Substitutions in an antibody Fv against competence protein ComFB

The target was competence protein ComFB from an unclassified Candidatus Omnitrophota bacterium. The site was a mostly helical surface, where an aromatic and aliphatic patch lay among acidic and basic side chains.

Target sequence: MSMTVSTKKISKQGGLFNYMEELADYCLNDLLTEYKGQRFSDTSRQDIKALALNRLWPMYTTTPAGRNFLKKIVTEDDVENDVVRELRVAIDKVRQNPRG

Starting Fv: VH: QVQLQQSDAELVKPGASVKISCKASGYTFENFRIHWAKQKPEQGLEWIGYIWLGLDIIKYNEKFKGKATLTADKSSSTAYMQLNSLTSEDSAVYFCKRSWTPHWGQGTTLTVSS VL: DIQMTQSPASLSVSVGETVTITCRASENIGRYLAWYQQKQGKSPQLLVYAASKLADGVPSRFSGSGSGTQYSLKINSLQSEDFGSYYCQHYLSTSTTFGGGTRLEIK

Co-folded model of the target and the binder:
């Protein structure tokens, strides 16, 4: 196993997995296209995710069946809209005070 | 740059099915939603749904559940929309679009001849 | 779902005139509104995003304004190439919707 195994890969293989982090990652990639002509460093991306995740709720699971259940909740309850809202707030805050 | 290339126009008979493709390039395909929209001649745009391959999430406008089926293939970076049980009301131009961006496919004209 | 009501449905005006198209959302959508221009036989092209920001390459005679539930697209000194249809779209939520469109015909 490489020392560069990502947090996502470890979470999927190593037991405890927070679906909210995966969802936030995907939503952030999507949302950053709204900011045409602007680039966001890896540091800024992590700052945005930290700010947003601290205002969202965790969605922990340890099994593939649990992940599928959480995916269903996300889809049926429009959880994406809450994630998008918090990420947009976080993006605006980081844009005002960038580190990278 | 980001491009979305749709399949050619289709002429089909009522009751048939059709599968329209949208091939993406210039970005990491699975990371972004592909939306589909319907536009009847001289009418507005109507959102059908989206597929988000990396999360394995598909969301439909309630009006199109059962009419449209969205799929995607990562290896070819292609999204598909199948329309079932075609009627003349399904004759329209169909667009794919990557969300939050100005990137639209060129449109696929579907004609259902009765 | 958020309904987008666009007016007028069609408009005939002369080159050089100023045109205003409006869009009303059924609930507060903040800055998350875009305007598109569509020429006949073509895909929509982004004009304005974030309610008031011009997309790259869009002439400065176009401007967007509004917030909350009321939005406007203004075209100053209309040019012959501005003929076509115009649509608003909210993107506040992942289940986005479009206005009914405005067909702009130039006399």
């Amino acid at each position: 196993m490489s020392m560069t195994v990502s947090t996502k890969k470890i979470s999927k293989q190593g037991g405890l997995f927070n679906y909210m982090e995966e969802l936030a990652d995907y939503c952030l990639n999507d949302l950053l296209t709204e900011y045409k002509g602007q680039r966001f460093s890896d540091t800024s991306r992590q700052d945005i995710k930290a700010l947003a995740l601290n205002r969202l709720w965790p969605m922990y699971t340890t099994t593939p069946a649990g992940r599928n259940f959480l995916k269903k909740i996300v889809t049926e309850d429009d959880v994406e809209n809450d994630v998008v809202r918090e990420l947009r707030v976080a993006i605006d805050k980081v844009r005002q005070n960038p580190r990278g | 740059q980001v491009q979305l290339q749709q399949s050619d126009a289709e002429l089909v008979k009522p009751g048939a099915s059709v599968k329209i493709s949208c091939k993406a390039s210039g970005y990491t395909f699975e990371n972004f939603r592909i939306h589909w929209a319907k536009q009847k001649p001289e009418q507005g745009l109507e959102w059908i749904g989206y597929i988000w391959l990396g999360l394995d999430i598909i969301k439909y406008n309630e009006k199109f559940k059962g009419k449209a089926t969205l799929t995607a293939d990562k290896s070819s970076s292609t999204a598909y929309m199948q329309l079932n049980s075609l009627t003349s009301e399904d004759s329209a131009v169909y667009f794919c679009k990557r969300s939050w961006t100005p990137h639209w496919g060129q449109g696929t004209t579907l004609t259902v001849s009765s | 779902d958020i309904q987008m009501t666009q007016s007028p449905a069609s408009l005939s005006v002369s080159v050089g005139e100023t045109v205003t198209i409006t869009c009303r959302a059924s609930e507060n959508i903040g800055r998350y509104l875009a305007w598109y221009q569509q020429k006949q036989g073509k895909s929509p092209q982004l004009l304005v995003y974030a309610a008031s920001k011009l997309a790259d390459g869009v002439p400065s005679r176009f401007s967007g304004s509004g917030s909350g539930t009321q939005y406007s697209l203004k075209i100053n000194s209309l040019q012959s190439e501005d003929f076509g249809s115009y649509y608003c779209q909210h993107y506040l939520s992942t289940s986005t919707t479009f206005g009914g469109g405005t067909r702009l015909e130039i006399k």

Numbering runs sequentially along each chain and follows no antibody scheme. Binder residues are marked heavy or light, and residues without a chain label belong to the target. All structures and changes in binding described here came from computation, and none was measured. Each round was made on the best design so far, called the template, and compared with it.

In the starting model, CDR-H2 lay against E22, Y26, K71 and E80, while CDR-H1 and CDR-H3 gathered around D30 and T33. Heavy R33 formed salt bridges with D30 and E80. The light chain reached E34, Y35, K36, N81, R88 and D92.

1. The first round made heavy N31R + F32E in CDR-H1. The asparagine had only grazed Y26 and N29, while the phenylalanine rested against N29, D30 and T33. Predicted binding was essentially unchanged, and the starting design remained the template. The arginine formed a salt bridge with D25 and lay against Y26, but the glutamate made little contact, and heavy G54 lost its backbone hydrogen bond to Y26. The gains and losses may have cancelled.

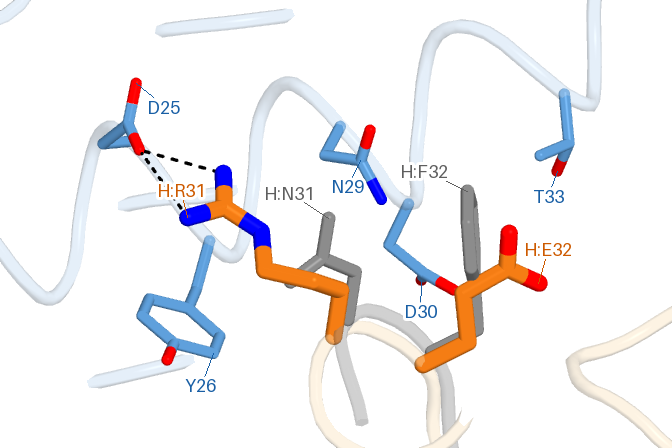
Heavy N31R + F32E, with old side chains in gray, new ones in orange, and target residues D25, Y26, N29, D30 and T33 in blue. Each close-up shows one of several predicted models, with close polar atoms joined by dashes; the discussion ignores those that don't recur across predictions.

2. Heavy L55W + S99E replaced a CDR-H2 leucine that sat against E22 and Y26 and a CDR-H3 serine that hydrogen-bonded to D30. The predicted effect was strongly negative, and the pair was dropped. The Fv could not be placed reliably, so there were no new contacts to read. Tryptophan may have been too bulky, and glutamate may have been repelled by D30, but this round could not separate those explanations.

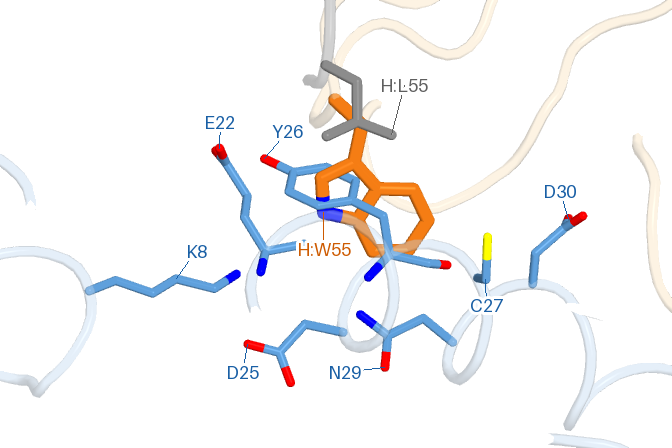
Heavy L55W, laid onto the template's pose, with nearby target residues including E22, D25 and Y26.

3. Heavy E30L changed a CDR-H1 glutamate that only brushed Y26. The variant came out about level in the prediction and was not kept. Leucine touched Y26 just as lightly, which suggested a position too peripheral for the choice between a charged and a nonpolar side chain to matter much.

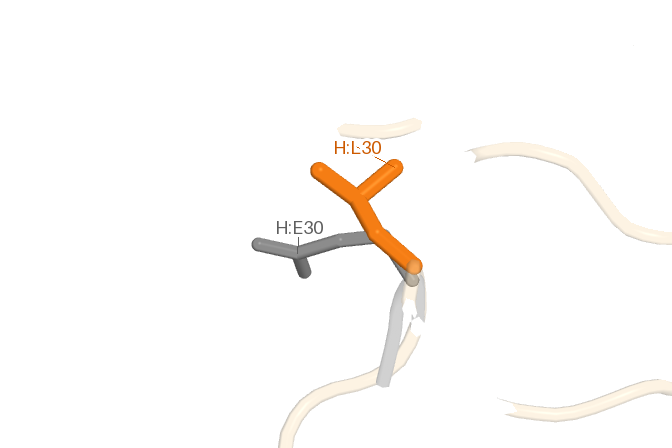
Heavy E30L, with no target residue near enough to be drawn.

4. Heavy S99A removed the hydroxyl from the CDR-H3 serine that hydrogen-bonded to D30. Predicted binding stayed about the same, and the template was retained. Alanine lost the hydrogen bond and had only glancing contact with D30 and T33. That bond apparently added little, perhaps because polar groups must give up bonds to water in order to pair with each other.

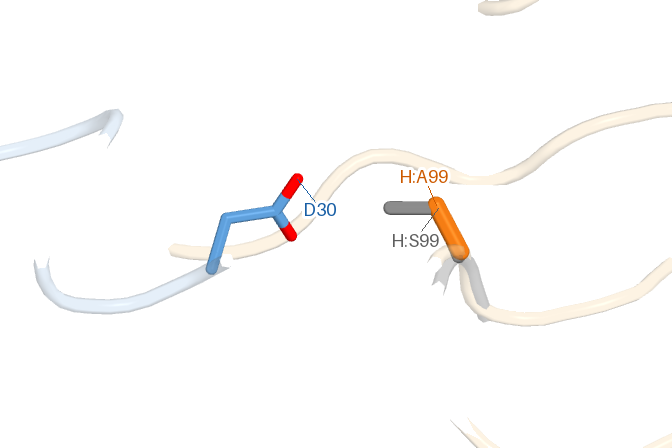
Heavy S99A beside target residue D30.

5. Heavy F32R + W100Y altered two aromatic residues. The CDR-H1 phenylalanine had covered N29, D30 and T33, and the CDR-H3 tryptophan had hydrogen-bonded to D30 while lying against D30, L31, E34 and R88. This was a far poorer predicted binder and was discarded. No dependable pose emerged. Changing both residues around D30 at once may have unsettled that region, though neither substitution could be blamed alone.

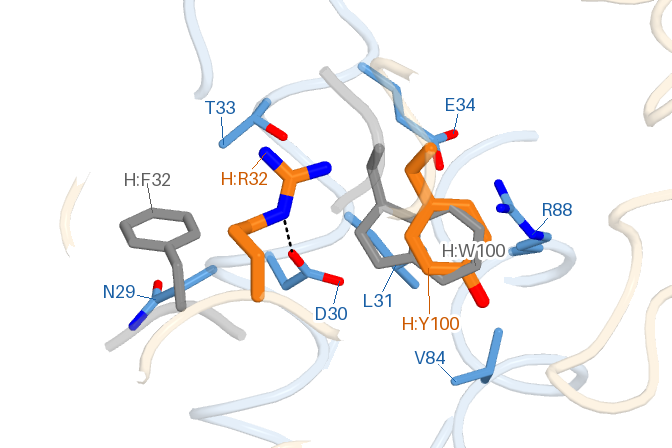
Heavy F32R + W100Y among target residues N29, D30, L31, T33, E34, V84 and R88.

6. Heavy W52L shrank a CDR-H2 side chain that contacted Y26, C27 and E80. Predicted binding was improved, and the variant became the template. Leucine kept only the contact with Y26, so the contacts did not explain the gain. One possibility was that a smaller nonpolar residue let the loop settle more comfortably against the helix.

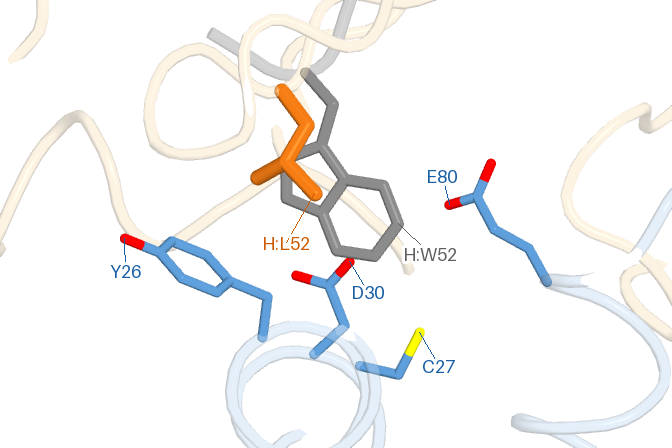
Heavy W52L with target residues Y26, C27, D30 and E80.

7. Heavy L55M + W100K replaced the leucine now nestled against E22, L23 and Y26 and the tryptophan now resting on D30 and L31. The variant came out behind in the prediction and was set aside. The Fv adopted a different pose, with methionine against M59, L70 and I73. The lysine hydrogen-bonded to the backbone of T75, and it touched D78 and bonded to it through its own backbone. Either substitution, or both, might have made the original arrangement less favorable.

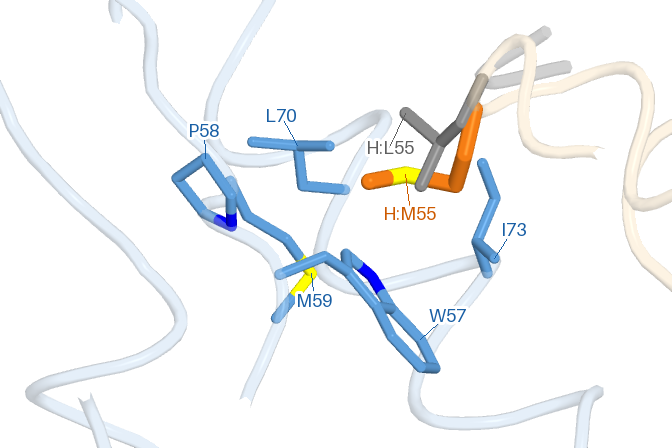
Heavy L55M, with the template laid onto the variant's pose, near target residues W57, P58, M59, L70 and I73.

8. This round combined heavy L55G + light Y91R. The leucine had contacted E22, L23 and Y26, while the CDR-L3 tyrosine leaned on E34 and made a backbone hydrogen bond to R88. Predicted binding was sharply reduced, so the template stood. The model gave no trustworthy placement. Glycine would have removed the leucine's packing and loosened the loop, and arginine would have brought positive charge near R88, so both were plausible causes.

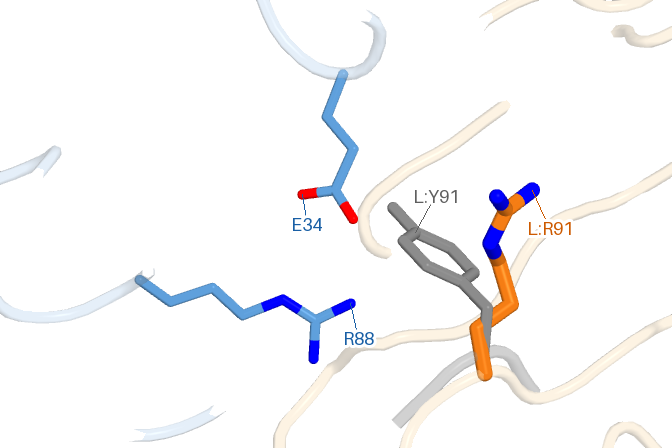
Light Y91R, laid onto the template's pose, with target residues E34 and R88.

9. Heavy W100N put a small polar residue in place of the CDR-H3 tryptophan that lay on D30 and L31. The predicted effect was roughly neutral, and the substitution was not carried forward. Asparagine made a backbone hydrogen bond to T33 and rested against E34. The large ring thus appeared dispensable in this template, with the new contacts possibly making up for its loss.

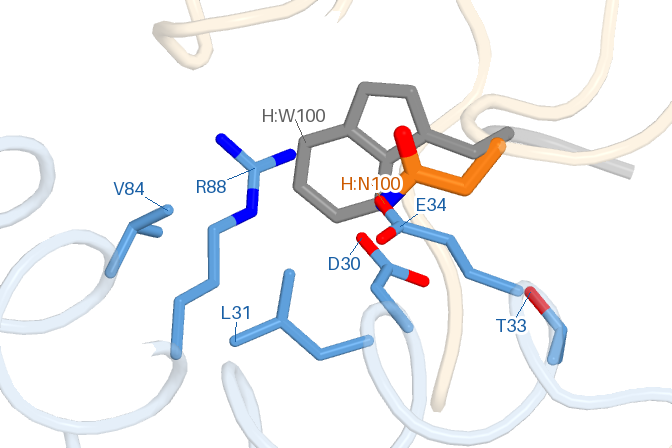
Heavy W100N with target residues D30, L31, T33, E34, V84 and R88.

10. Heavy N31T + G54V changed a CDR-H1 asparagine that skimmed Y26, N29 and D30 and a CDR-H2 glycine whose backbone hydrogen-bonded to Y26. The pair came out far behind in the prediction and was rejected. Both new side chains pressed against Y26, but the glycine's hydrogen bond was gone and heavy L52 no longer touched that ring. A branched valine may have distorted a turn suited to glycine, although the threonine's part was not isolated.

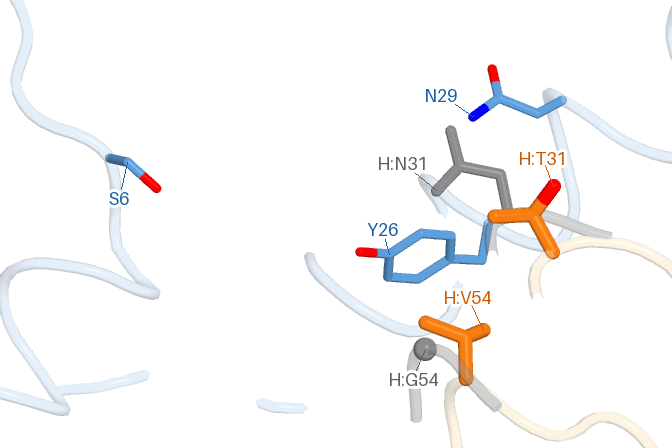
Heavy N31T + G54V near target residues S6, Y26 and N29.

11. Heavy W100T + light A55E replaced the tryptophan on D30 and L31 along with a CDR-L2 alanine that had no consistent target contact. The result was a better predicted binder, and both substitutions entered the template. Threonine only grazed T33 and E34, while the glutamate formed a salt bridge with K36. Light Y49 also regained its contact with K36, and heavy R33 added a backbone hydrogen bond to D30. The new charge pair, a closer fit without the bulky ring, or both could have accounted for the gain.

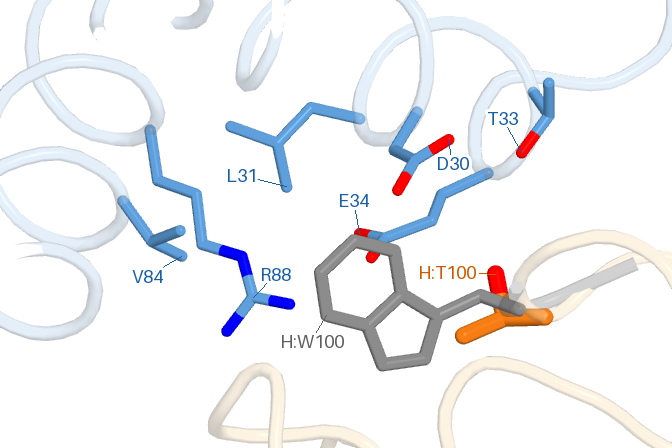
Heavy W100T with target residues D30, L31, T33, E34, V84 and R88.

12. Heavy I57L + P102D changed a CDR-H2 isoleucine lying against K71 and E80 and a CDR-H3 proline that just reached K36. The predicted effect was positive, and this variant took over as the template. Leucine contacted K71 and V74, whereas aspartate only brushed T33 and K36. Heavy T101 traded its packing on T33 for a backbone hydrogen bond to K36. Meanwhile, heavy D56 lost a backbone hydrogen bond to K71, and light E55 lost its salt bridge with K36. Better nonpolar packing or a shift in CDR-H3 may have outweighed those losses, but the credit could not be divided.

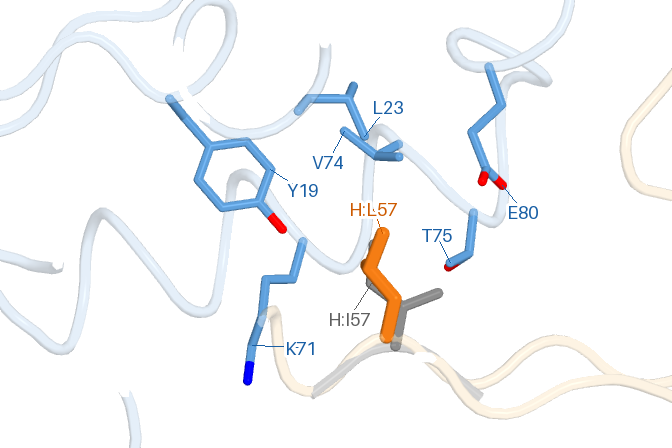
Heavy I57L with target residues Y19, L23, K71, V74, T75 and E80.

13. Heavy Y50R replaced a CDR-H2 tyrosine that both touched E80 and hydrogen-bonded to it. Predicted binding was about unchanged, and the tyrosine stayed. Arginine formed salt bridges with D78 and E80, and nearby packing shifted, while heavy N31 lost a backbone hydrogen bond to N29. Those rearrangements, or the cost of stripping water from charged groups, may have offset the new attraction.

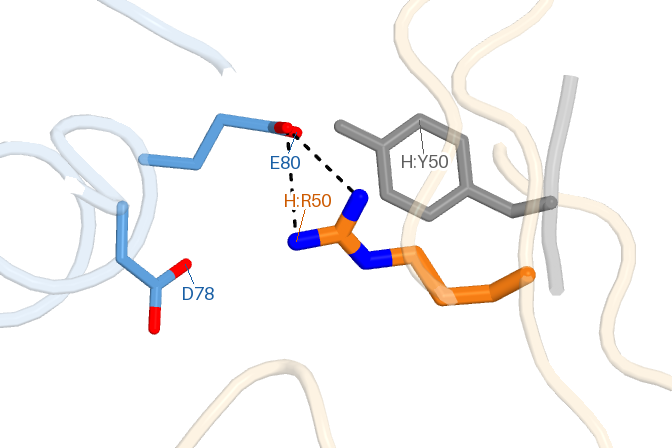
Heavy Y50R beside target residues D78 and E80.

14. Heavy N31S + light R31K altered the first CDR of each chain. The asparagine had made a backbone hydrogen bond to N29, and the arginine had a hydrogen bond to Y35 and a salt bridge with D92. The prediction put the variant about even with the template, which was kept. Serine preserved the backbone bond, but lysine found no lasting contact. The arginine's interactions therefore seemed to contribute little, unless the serine compensated for them.

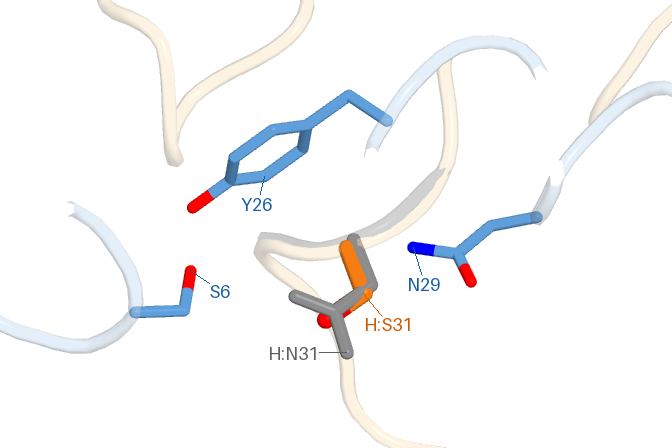
Heavy N31S near target residues S6, Y26 and N29.

15. Heavy E30S + L57S put serines in place of the glutamate that skimmed Y26 and the leucine that sat on K71 and V74. There was no appreciable predicted effect, and neither was adopted. Heavy S30 remained marginal, while heavy S57 hydrogen-bonded to E80. Among other shifts, light T94 gained a backbone hydrogen bond to N81 and heavy L52 lost contact with Y26. New polar contacts may have stood in for the lost packing.

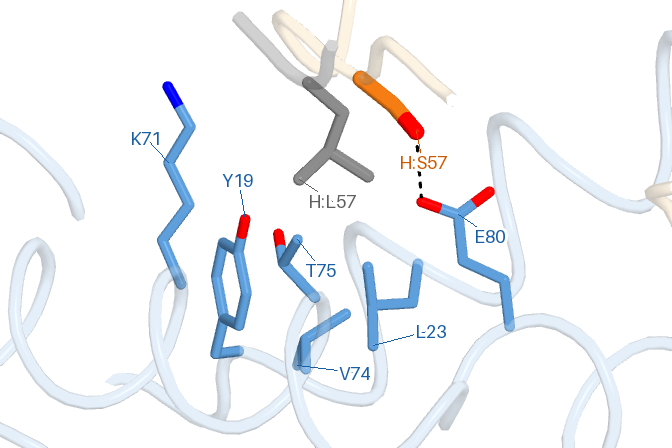
Heavy L57S with target residues Y19, L23, K71, V74, T75 and E80.

16. Heavy L55E introduced a negative charge where the CDR-H2 leucine was tucked against Y19, E22, L23 and Y26. The variant was a much poorer predicted binder and went no further. It had no reliable pose. Because the substitution was made alone, the loss could be assigned to this position. A carboxylate was probably ill suited to a largely nonpolar patch that already had E22 at its edge.

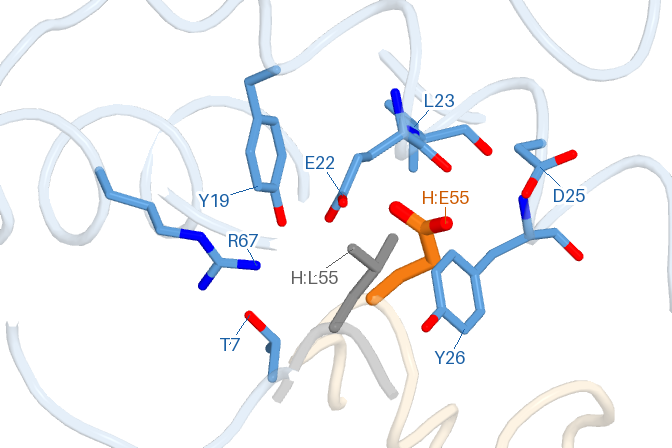
Heavy L55E, laid onto the template's pose, with target residues including Y19, E22, L23, Y26 and R67.

17. Heavy L55Q + T100S replaced the same leucine on Y19, E22, L23 and Y26, together with the CDR-H3 threonine that now hydrogen-bonded to E34. Predicted binding was greatly reduced, leaving the template in place. The Fv moved to another pose, with glutamine against the target's W57 and serine touching D78 and making a backbone hydrogen bond to it. Given round 16, loss of the leucine's fit seemed the likelier cause, though the serine could have contributed.

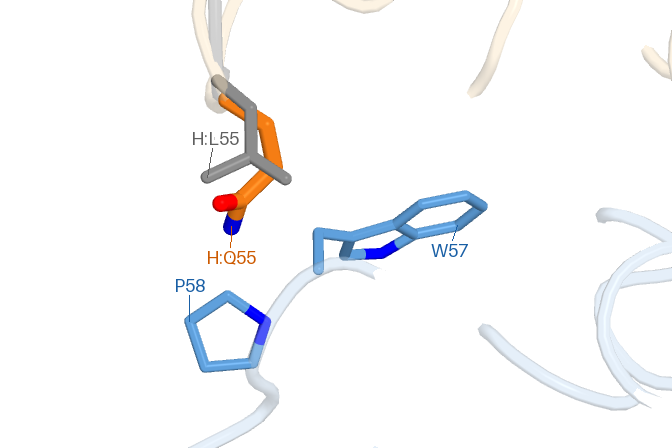
Heavy L55Q, with the template laid onto the variant's pose, beside target residues W57 and P58.

18. Heavy R98Q + S99D changed neighbors in CDR-H3. The arginine had only light contact with T33, while the serine sat against D30 and hydrogen-bonded to it. The predicted effect was negative, and the pair was not kept. Glutamine had no steady partner, and aspartate placed its negative charge close to D30. Heavy R33 lost its packing and backbone hydrogen bond to D30, although light E55 recovered its salt bridge with K36. Repulsion from D30 was a likely cause, perhaps compounded by removal of the adjacent positive charge.

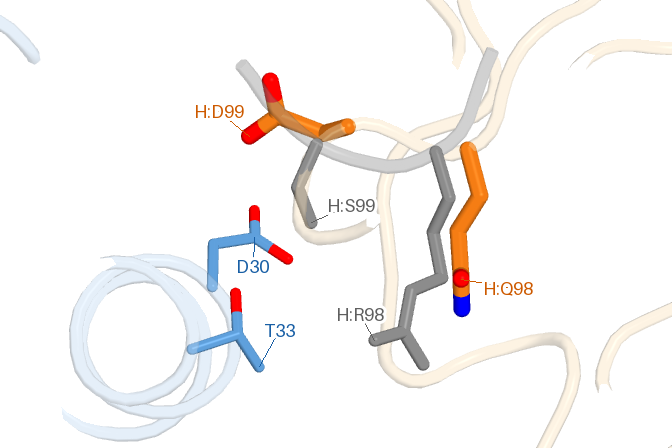
Heavy R98Q + S99D with target residues D30 and T33.

The best design overall was the template from round 12, carrying heavy W52L + I57L + W100T + P102D and light A55E. It was a far better predicted binder than the starting Fv, and its interface was modelled with confidence.

Final Fv: VH: QVQLQQSDAELVKPGASVKISCKASGYTFENFRIHWAKQKPEQGLEWIGYILLGLDLIKYNEKFKGKATLTADKSSSTAYMQLNSLTSEDSAVYFCKRSTTDHWGQGTTLTVSS VL: DIQMTQSPASLSVSVGETVTITCRASENIGRYLAWYQQKQGKSPQLLVYAASKLEDGVPSRFSGSGSGTQYSLKINSLQSEDFGSYYCQHYLSTSTTFGGGTRLEIK

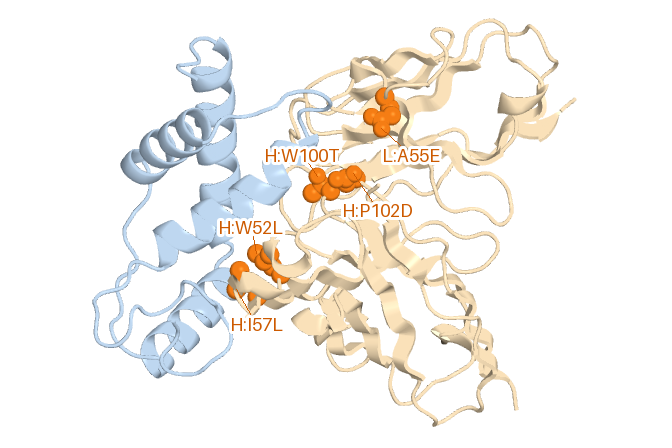
The whole final complex, with the target in pale blue, the binder in pale orange, and side chains that differ from the start as orange spheres.

The predictions most clearly favored leucine at heavy position 55, against Y19, E22, L23 and Y26. Every variant that replaced it fell behind and either lost or changed its pose, although only glutamate was tried alone. Nearby, leucine was preferred to tryptophan at heavy 52, and glycine at heavy 54 looked worth preserving. Leucine at heavy 57 suited K71 and V74, though a variant with serine there did about as well.

Around D30 and E80, the favored design kept heavy R33 as a positive partner for both acids, an assignment that no round tested. It also had phenylalanine at heavy 32 against N29 and T33, and a hydrogen-bond donor for E80 at heavy 50, where tyrosine and arginine were comparable. In CDR-H3, the predictions favored a small uncharged residue at heavy 99 and did not require a large ring at heavy 100, where threonine ended up bonded to E34. That threonine, heavy L57, heavy D102 and light E55 all arrived in pairs, so their individual value remained open. Light Y32, Y91 and L92 held R88, while heavy 30 and light 31 appeared tolerant of change.

The predictions argued against negative charge at heavy 55 and, less directly, against acids facing D30, crowding around Y26, and the combinations that put arginine at heavy 32 or light 91. Added salt bridges did not reliably improve predicted binding. What the predictions favored overall was moderately sized nonpolar side chains on the Y26 patch and compact, uncharged ones where CDR-H3 met D30 and E34.